Side-chain swaps in a minibinder designed against RelE

The target is the addiction module toxin RelE from Bacillota.

Target sequence: MNKKQVLAELVKNLEECSERGYVFHPKFMYEFQVLLKNATGNEKEIFTLLVKQLNFLKELGTNVCKADSNEIIKNQDRDYYSLHLSGKNFNFRLLMAFDEKDTPKFLVAFYERAGKKKTDYTQYKKVLDSRFEEV

Starting binder sequence: QFDFDDDDIDKKHKKQFDKNNKKFKKLYKKYVKKKGGDVKLTKRQYYLLQFVINLAIIFYEYLGDDFDEDDLDEFLDSIIDRVVKKFRKLQK

Modelled complex:
Amino acid sequence: MNKKQVLAELVKNLEECSERGYVFHPKFMYEFQVLLKNATGNEKEIFTLLVKQLNFLKELGTNVCKADSNEIIKNQDRDYYSLHLSGKNFNFRLLMAFDEKDTPKFLVAFYERAGKKKTDYTQYKKVLDSRFEEV
Amino acid sequence: QFDFDDDDIDKKHKKQFDKNNKKFKKLYKKYVKKKGGDVKLTKRQYYLLQFVINLAIIFYEYLGDDFDEDDLDEFLDSIIDRVVKKFRKLQK
């Protein structure tokens, strides 16, 4: 797939997310843009992996934690999920949850140290709870 | 309309994101005027469209010399039209 085709495929997938009612918190969208700008030269691979994770989410629902190196974040009121966008030169985490109708809400995006497979999510639990309720 | 606070913005990227958001708002305003002002998006739809357009701008910069600025505006206009039409279909 060339660069223009990757962008077109990403746009198509985001349109489908909207059709299915997925929610993207504005601060998640900002954080993802910061990650992308700090990973110049890797945009094609990052977008390809994002499309892959969105497809996993569509096909697997709450079982998305079992795809790739994705993680589940156990929490008292609800579980959170970490979708991994990991490559040679970047290691991103997209944190999301499902609402009561199993509709995804994307809440936090951040980078993790390159090569690290398991992340300590303790520091994110409060912001995840807050952002989940904001949208 | 929910907007970012300045304190939440990485200072390194603030100028570029302000520029990208201004470009999106200009293109979207032009699109709305072209449609007679009757473009009704939810807050969620507007934010997602803004996100898509900002990602497209960032990706265009990654392409480097493969595109000129006029081609970018045409590309963004086509995305806005296609996405808004799909969002409007969902509202029926």
């Amino acid at each position: 797939m060339n660069k223009k085709q990757v962008l077109a495929e990403l746009v198509k997938n985001l349109e489908e997310c909207s059709e299915r009612g997925y929610v993207f918190h504005p601060k998640f969208m900002y954080e993802f843009q910061v990650l992308l700008k700090n990973a110049t030269g890797n945009e094609k691979e990052i977008f390809t992996l994002l499309v892959k994770q969105l497809n996993f989410l569509k096909e697997l629902g709450t079982n998305v934690c079992k795809a790739d190196s994705n993680e589940i974040i156990k929490n008292q009121d609800r579980d959170y999920y970490s979708l991994h966008l990991s490559g040679k030169n970047f290691n991103f985490r997209l944190l999301m949850a499902f609402d009561e109708k199993d509709t995804p809400k994307f809440l936090v995006a951040f980078y993790e140290r390159a090569g690290k497979k398991k992340t300590d999510y303790t520091q994110y639990k409060k912001v995840l709870d807050s952002r989940f309720e904001e949208v | 309309q929910f907007d970012f606070d300045d304190d939440d913005i990485d200072k390194k990227h603030k100028k570029q994101f302000d520029k990208n958001n201004k470009k999106f708002k200009k293109l979207y305003k032009k699109y709305v005027k072209k449609k007679g002002g009757d473009v009704k998006l939810t807050k969620r739809q507007y934010y997602l469209l803004q996100f898509v357009i900002n990602l497209a701008i960032i990706f265009y910069e990654y392409l480097g010399d493969d595109f000129d600025e006029d081609d970018l505006d045409e590309f963004l206009d086509s995305i806005i039209d296609r996405v808004v039409k799909k969002f409007r279909k969902l509202q029926k």

All structures and changes in binding are computed from predicted interfaces, and none is measured.

With Phe59→Lys in the binder's second helix, the modelled interaction gets much weaker. Phe59 lies against target Lys3, Leu7, Glu43 and Phe47, whereas lysine keeps only Leu7 and Phe47. A flexible, charged chain is probably a poor substitute for a broad ring on this partly hydrophobic surface. The starting design remains the template.

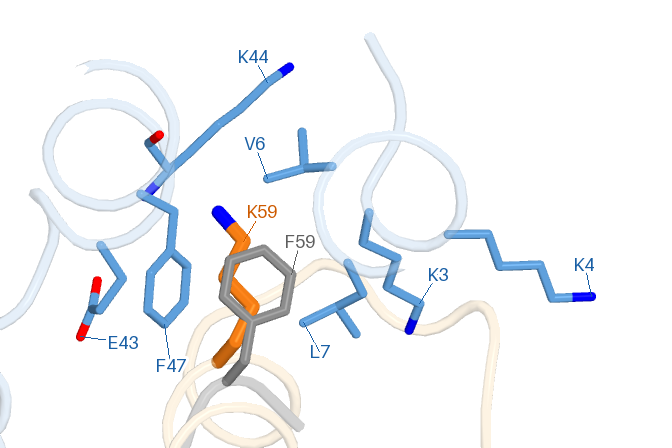
Phe59→Lys near target Lys3, Leu7, Glu43 and Phe47, with the old side chain in gray, the new one in orange and target residues in blue. Dashes in these pictures mark polar contacts in a single prediction; the text goes by what most predictions agree on, which may be fewer bonds.

The variant Leu55→Met + Val83→Ala is predicted to bind more weakly. In the second helix, methionine keeps leucine's contact with target Phe32 and also reaches Leu36 and Phe47. In the third, alanine only grazes target Glu15, against which valine rests. Either swap could be responsible, and neither is kept.

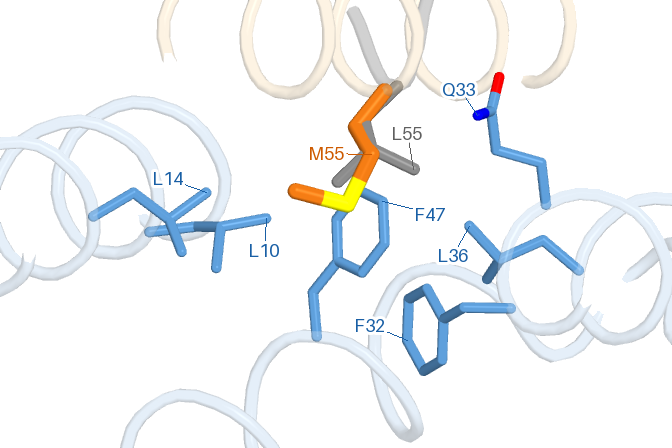
Leu55→Met beside target Phe32, Leu36 and Phe47.

Phe17→Trp + Glu61→Leu also weakens the modelled interaction. In the first helix, tryptophan retains target Tyr30 and Gln33 but loses Val34 and Lys37. Leucine at 61, in the second helix, cannot form glutamate's salt bridge to target Lys37. The two effects cannot be separated here, and the template stands.

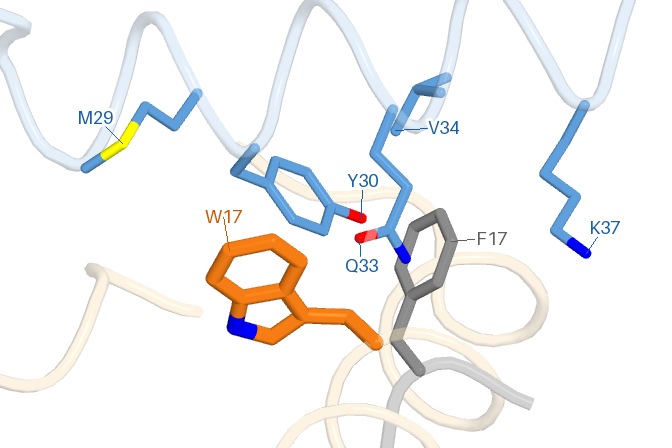
Phe17→Trp with target Tyr30, Gln33, Val34 and Lys37.

Glu61→Tyr alone is predicted to bind more weakly. The salt bridge to target Lys37 disappears, and the ring finds no lasting partner. Both uncharged replacements occur in weaker variants, which suggests that the negative charge matters. Glu61 stays.

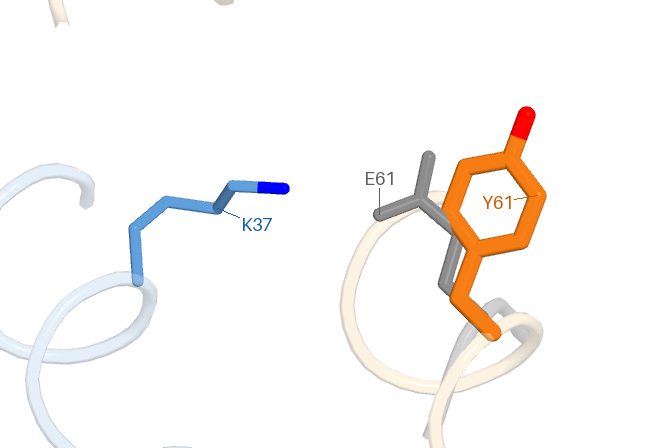
Glu61→Tyr near target Lys37.

With Phe17→Leu, the modelled interaction gets stronger. Leucine touches target Tyr30 and Gln33 and gives up Val34 and Lys37, just as tryptophan does, so these contacts do not explain the gain. A smaller side chain may settle more easily here, and a distant salt bridge appears between binder Lys86 and target Glu19. This variant becomes the template.

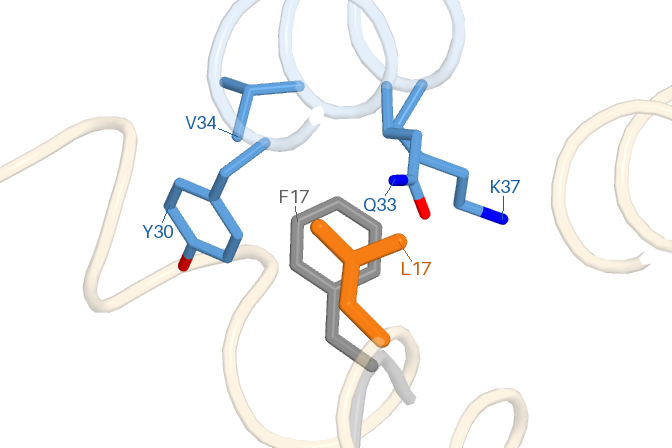
Phe17→Leu with target Tyr30, Gln33, Val34 and Lys37.

His13→Glu, in the first helix, gives weaker predicted binding and is dropped. Histidine rests against target Lys37 and Asn38 and hydrogen-bonds to the latter, while glutamate touches only Val34. An acid might seem suited to a nearby lysine, but no salt bridge forms, and the ring appears to be the better fit.

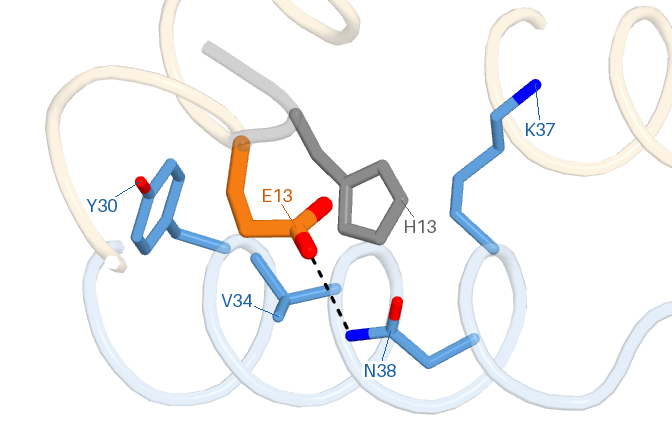
His13→Glu near target Val34, Lys37 and Asn38.

Ile9→Phe + Gln50→Ser is predicted to bind more tightly. In the first helix, Ile9 touches target Val34, whereas the larger phenylalanine lies against Asn38, and binder Leu17 now reaches target Lys37. Position 50, in the second helix, has no lasting contact with either side chain. Phe9 is the more direct change to the interface, but the gain belongs to the pair, and both swaps enter the template.

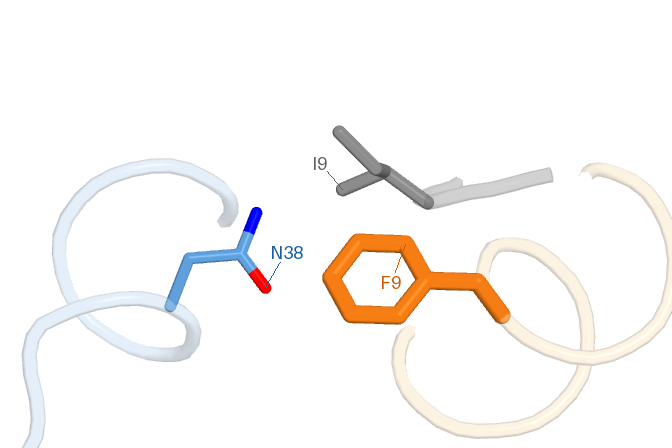
Ile9→Phe beside target Asn38, with the old binder superimposed on the new pose.

For His13→Asp + Phe59→Ile, the modelled interaction gets much weaker. Aspartate loses the hydrogen bond to target Asn38 and the contact with Lys37. Isoleucine keeps target Leu7 and gains Leu36, but leaves Lys3, Glu43, Lys44 and Phe47, and the binder shifts on the target. The result fits a preference for rings at both positions, without showing which matters more. Neither swap is retained.

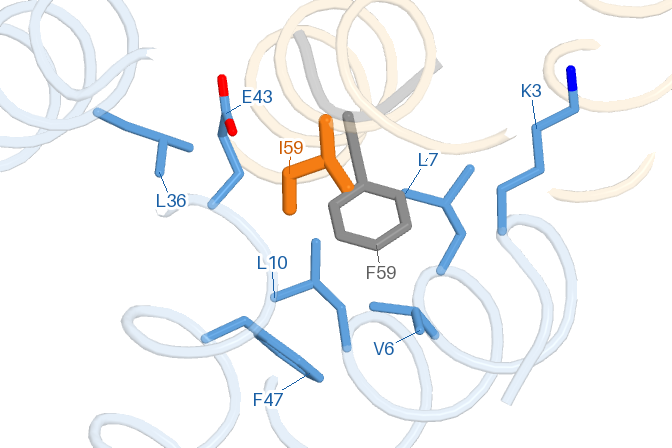
Phe59→Ile among target Lys3, Leu7, Leu36, Glu43 and Phe47.

Gln45→Asp leaves predicted binding about the same. In the second helix, aspartate makes a hydrogen bond to target Ser18 that glutamine lacks, while binder Arg44 loses target Val23. These changes may offset each other, and a hydrogen bond that competes with water often adds little. The template keeps Gln45.

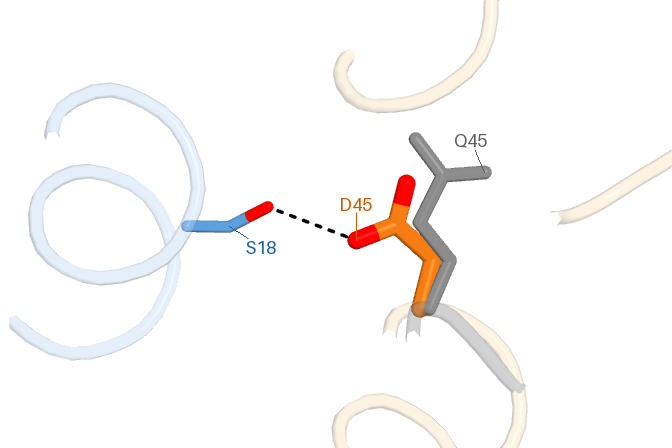
Gln45→Asp next to target Ser18.

Arg82→Lys, in the third helix, likewise makes little difference to the modelled interaction. Arginine forms a salt bridge with target Glu15, which lysine only brushes. That bridge appears dispensable, at least while the positive charge remains. The swap is not carried forward.

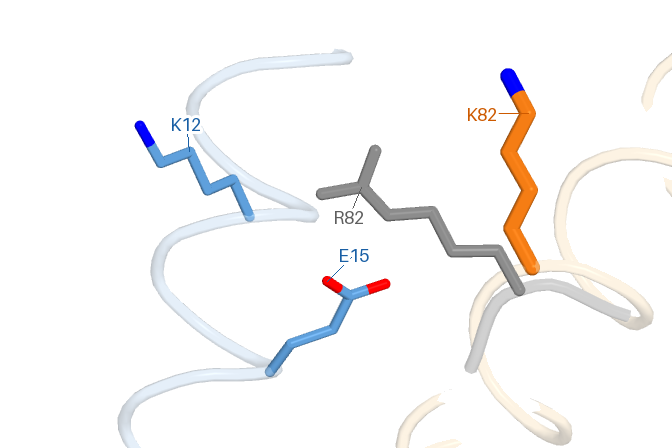
Arg82→Lys near target Lys12 and Glu15.

The variant Phe67→Asp + Phe87→Ile is predicted to bind much more weakly and is discarded. Phe67, in the loop after the second helix, touches target Lys4, and Phe87, in the third helix, touches target Ser18. Neither replacement keeps hold of the target. The rings may also support the binder's own fold, but their separate contributions are unknown.

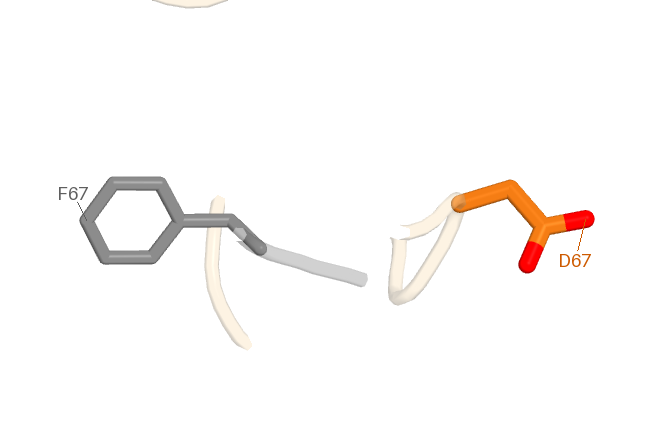
Phe67→Asp, with the old binder superimposed on the new pose and no target residue close enough to be drawn.

Leu55→Val makes the modelled interaction much weaker. In this template, leucine contacts target Phe32 and Phe47, and the shorter valine trades Phe32 for Leu36. Nearby, binder Glu61 loses its salt bridge to target Lys37, and binder Tyr62 loses target Lys3 and Lys44. A change of shape at 55 seems to unsettle this stretch of helix, so leucine stays.

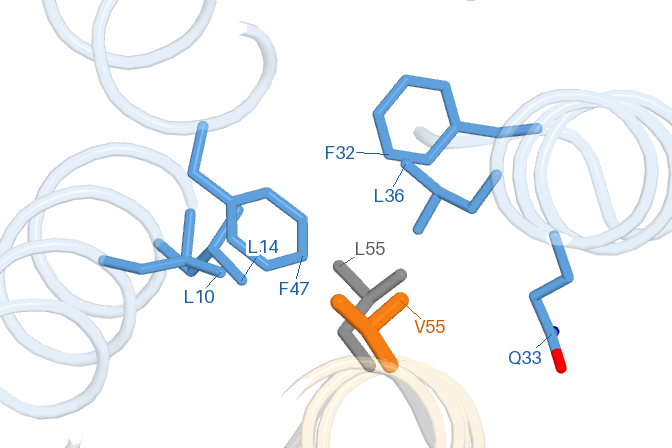
Leu55→Val among target Phe32, Leu36 and Phe47.

With His13→Glu + Tyr62→Trp, predicted binding is much weaker. Glutamate holds the hydrogen bond to target Asn38 this time but again loses Lys37. Tryptophan, in the second helix, keeps tyrosine's contacts with target Lys3, Gly41, Glu43 and Lys44 and adds a hydrogen bond to Glu43. His13→Glu is unfavorable on an earlier template, so the effect of tryptophan is unclear from this pair. Both are set aside.

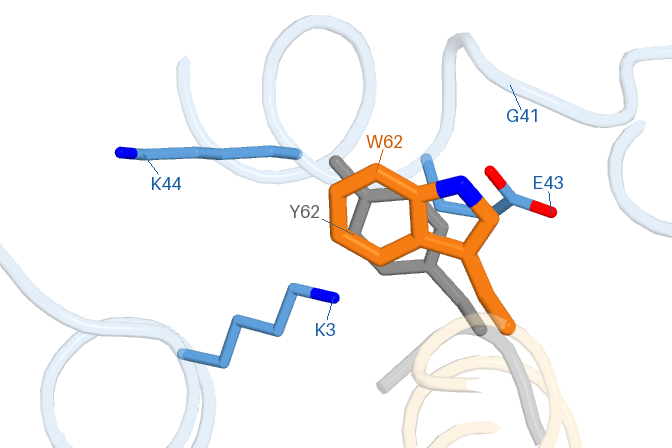
Tyr62→Trp with target Lys3, Gly41, Glu43 and Lys44.

Leu55→Met on its own is predicted to bind much more weakly. Methionine touches target Phe32 and Phe47 just as leucine does, so the contacts do not account for the drop. Together with the valine result, this suggests that the site needs leucine's particular shape as well as a hydrophobic side chain. The template is unchanged.

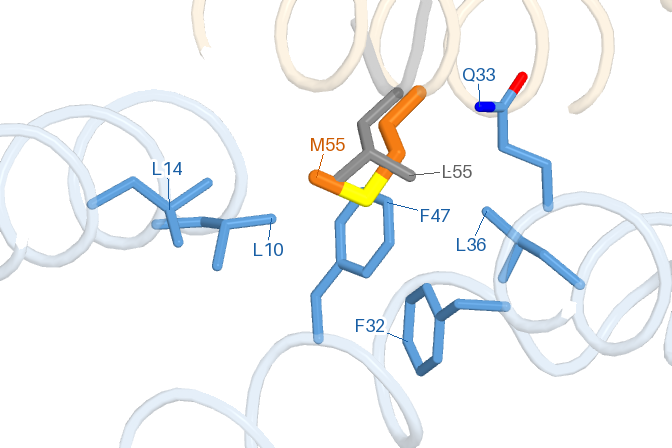
Leu55→Met among target Leu14, Phe32 and Phe47.

The modelled interaction gets stronger with Phe75→His, in the third helix. Phenylalanine touches target Leu7, whereas histidine makes no lasting contact, and binder Tyr60 takes up a contact with Leu7 instead. The smaller, more polar ring may let the second helix sit better, though the benefit would be indirect. His75 joins the template.

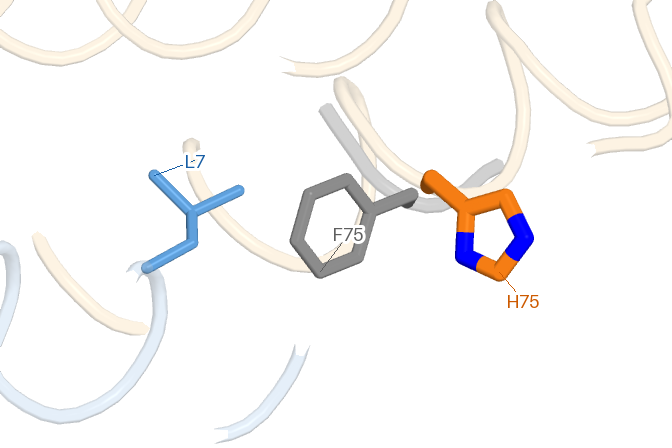
Phe75→His near target Leu7.

Asn20→Arg, in the first helix, weakens predicted binding. Asparagine stays clear of the target, while arginine reaches Gln33 on the target and forms a hydrogen bond. At the same time, binder Leu17 loses target Gln33, Val34 and Lys37. The long side chain may displace its neighbor at a cost the new bond does not repay, and Asn20 is kept.

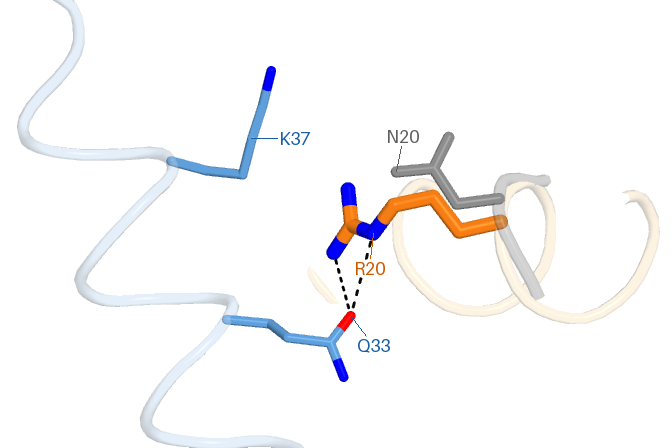
Asn20→Arg near target Gln33 and Lys37.

Lys86→Arg leaves the modelled interaction essentially unchanged. In the third helix, lysine rests against target Glu15, and arginine forms salt bridges with both Glu15 and Glu19. As at position 82, the choice between basic side chains matters little, perhaps because water competes for these charges. The template retains Lys86.

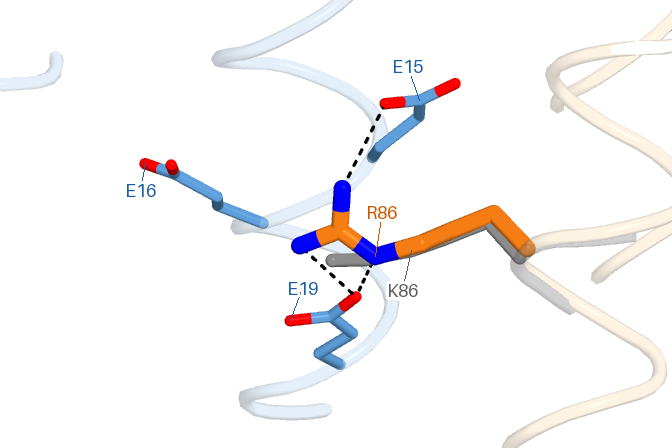
Lys86→Arg facing target Glu15, Glu16 and Glu19.

Asp7→Met + Tyr62→Trp is predicted to bind more weakly. Binder position 7, in the first helix, has no lasting target contact before or after. Tryptophan again hydrogen-bonds to target Glu43 but loses Gly41, and the salt bridge from binder Asp66 to target Lys3 disappears. The bulkier ring may disturb its surroundings, although an effect of Met7 cannot be excluded. Neither swap is adopted.

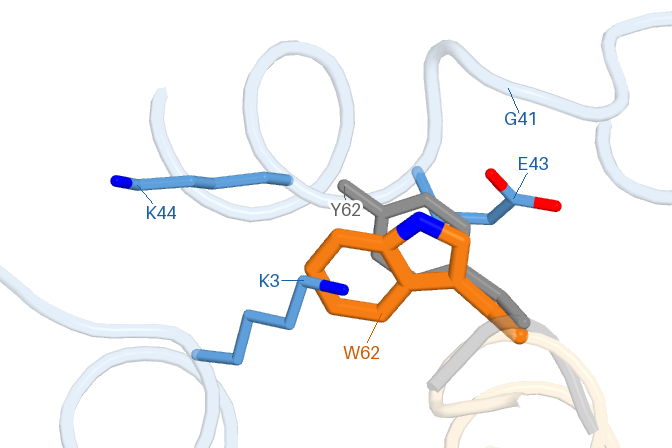
Tyr62→Trp beside target Lys3, Gly41, Glu43 and Lys44.

With Tyr62→Trp + Lys86→Arg, the modelled interaction gets weaker, and the template stands. Tryptophan keeps tyrosine's partners and hydrogen-bonds to target Glu43, and arginine bridges target Glu15 and Glu19, but binder Phe59 loses Glu43 on the target. Because Lys86→Arg alone is about neutral on this template, tryptophan is the likely cause, possibly by crowding Phe59.

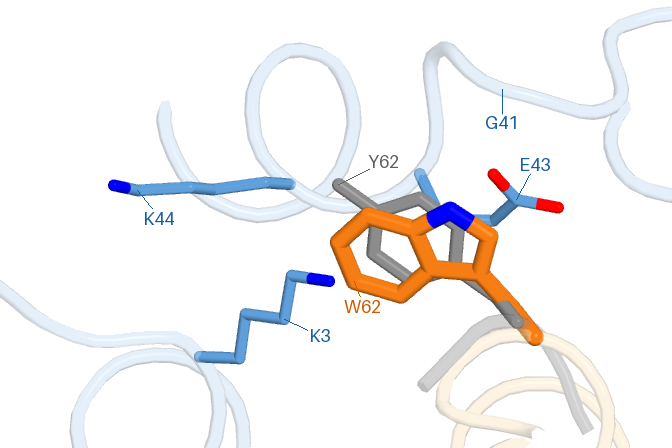
Tyr62→Trp among target Lys3, Gly41, Glu43 and Lys44.

The best design carries Ile9→Phe + Phe17→Leu + Gln50→Ser + Phe75→His. It is predicted to bind much more tightly than the starting design, and its interface is modelled with confidence.

Final binder sequence: QFDFDDDDFDKKHKKQLDKNNKKFKKLYKKYVKKKGGDVKLTKRQYYLLSFVINLAIIFYEYLGDDFDEDDLDEHLDSIIDRVVKKFRKLQK

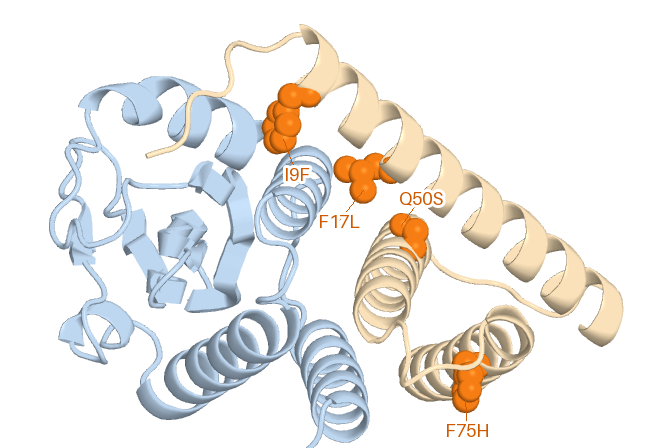
The final complex, with the target in pale blue, the binder in pale orange and the side chains that differ from the start as orange spheres.

The predictions favor a binder whose second helix fits closely against the target's hydrophobic surface. They favor leucine at 55 against target Phe32, phenylalanine at 59 against target Leu7 and Phe47, tyrosine at 62 beside target Gly41 and Glu43, and a negative charge at 61 for target Lys37. Binder Leu48, Phe51, Val52 and Ile58 extend this surface but are untested.

In the first helix, the predictions favor histidine at 13 for target Lys37 and Asn38, and leucine over an aromatic ring at 17. Phe9 is favored in combination with Ser50. In the third helix, histidine is preferred to phenylalanine at 75, while lysine and arginine serve about equally at 82 and 86, opposite target Glu15.

The swaps to avoid, by these predictions, are valine or methionine at 55, loss of the ring at 59, an uncharged residue at 61, an acid at 13, arginine at 20, probably tryptophan at 62, and the joint removal of Phe67 and Phe87. Added hydrogen bonds and salt bridges do not reliably strengthen the modelled interaction, which appears to depend more on side-chain shape.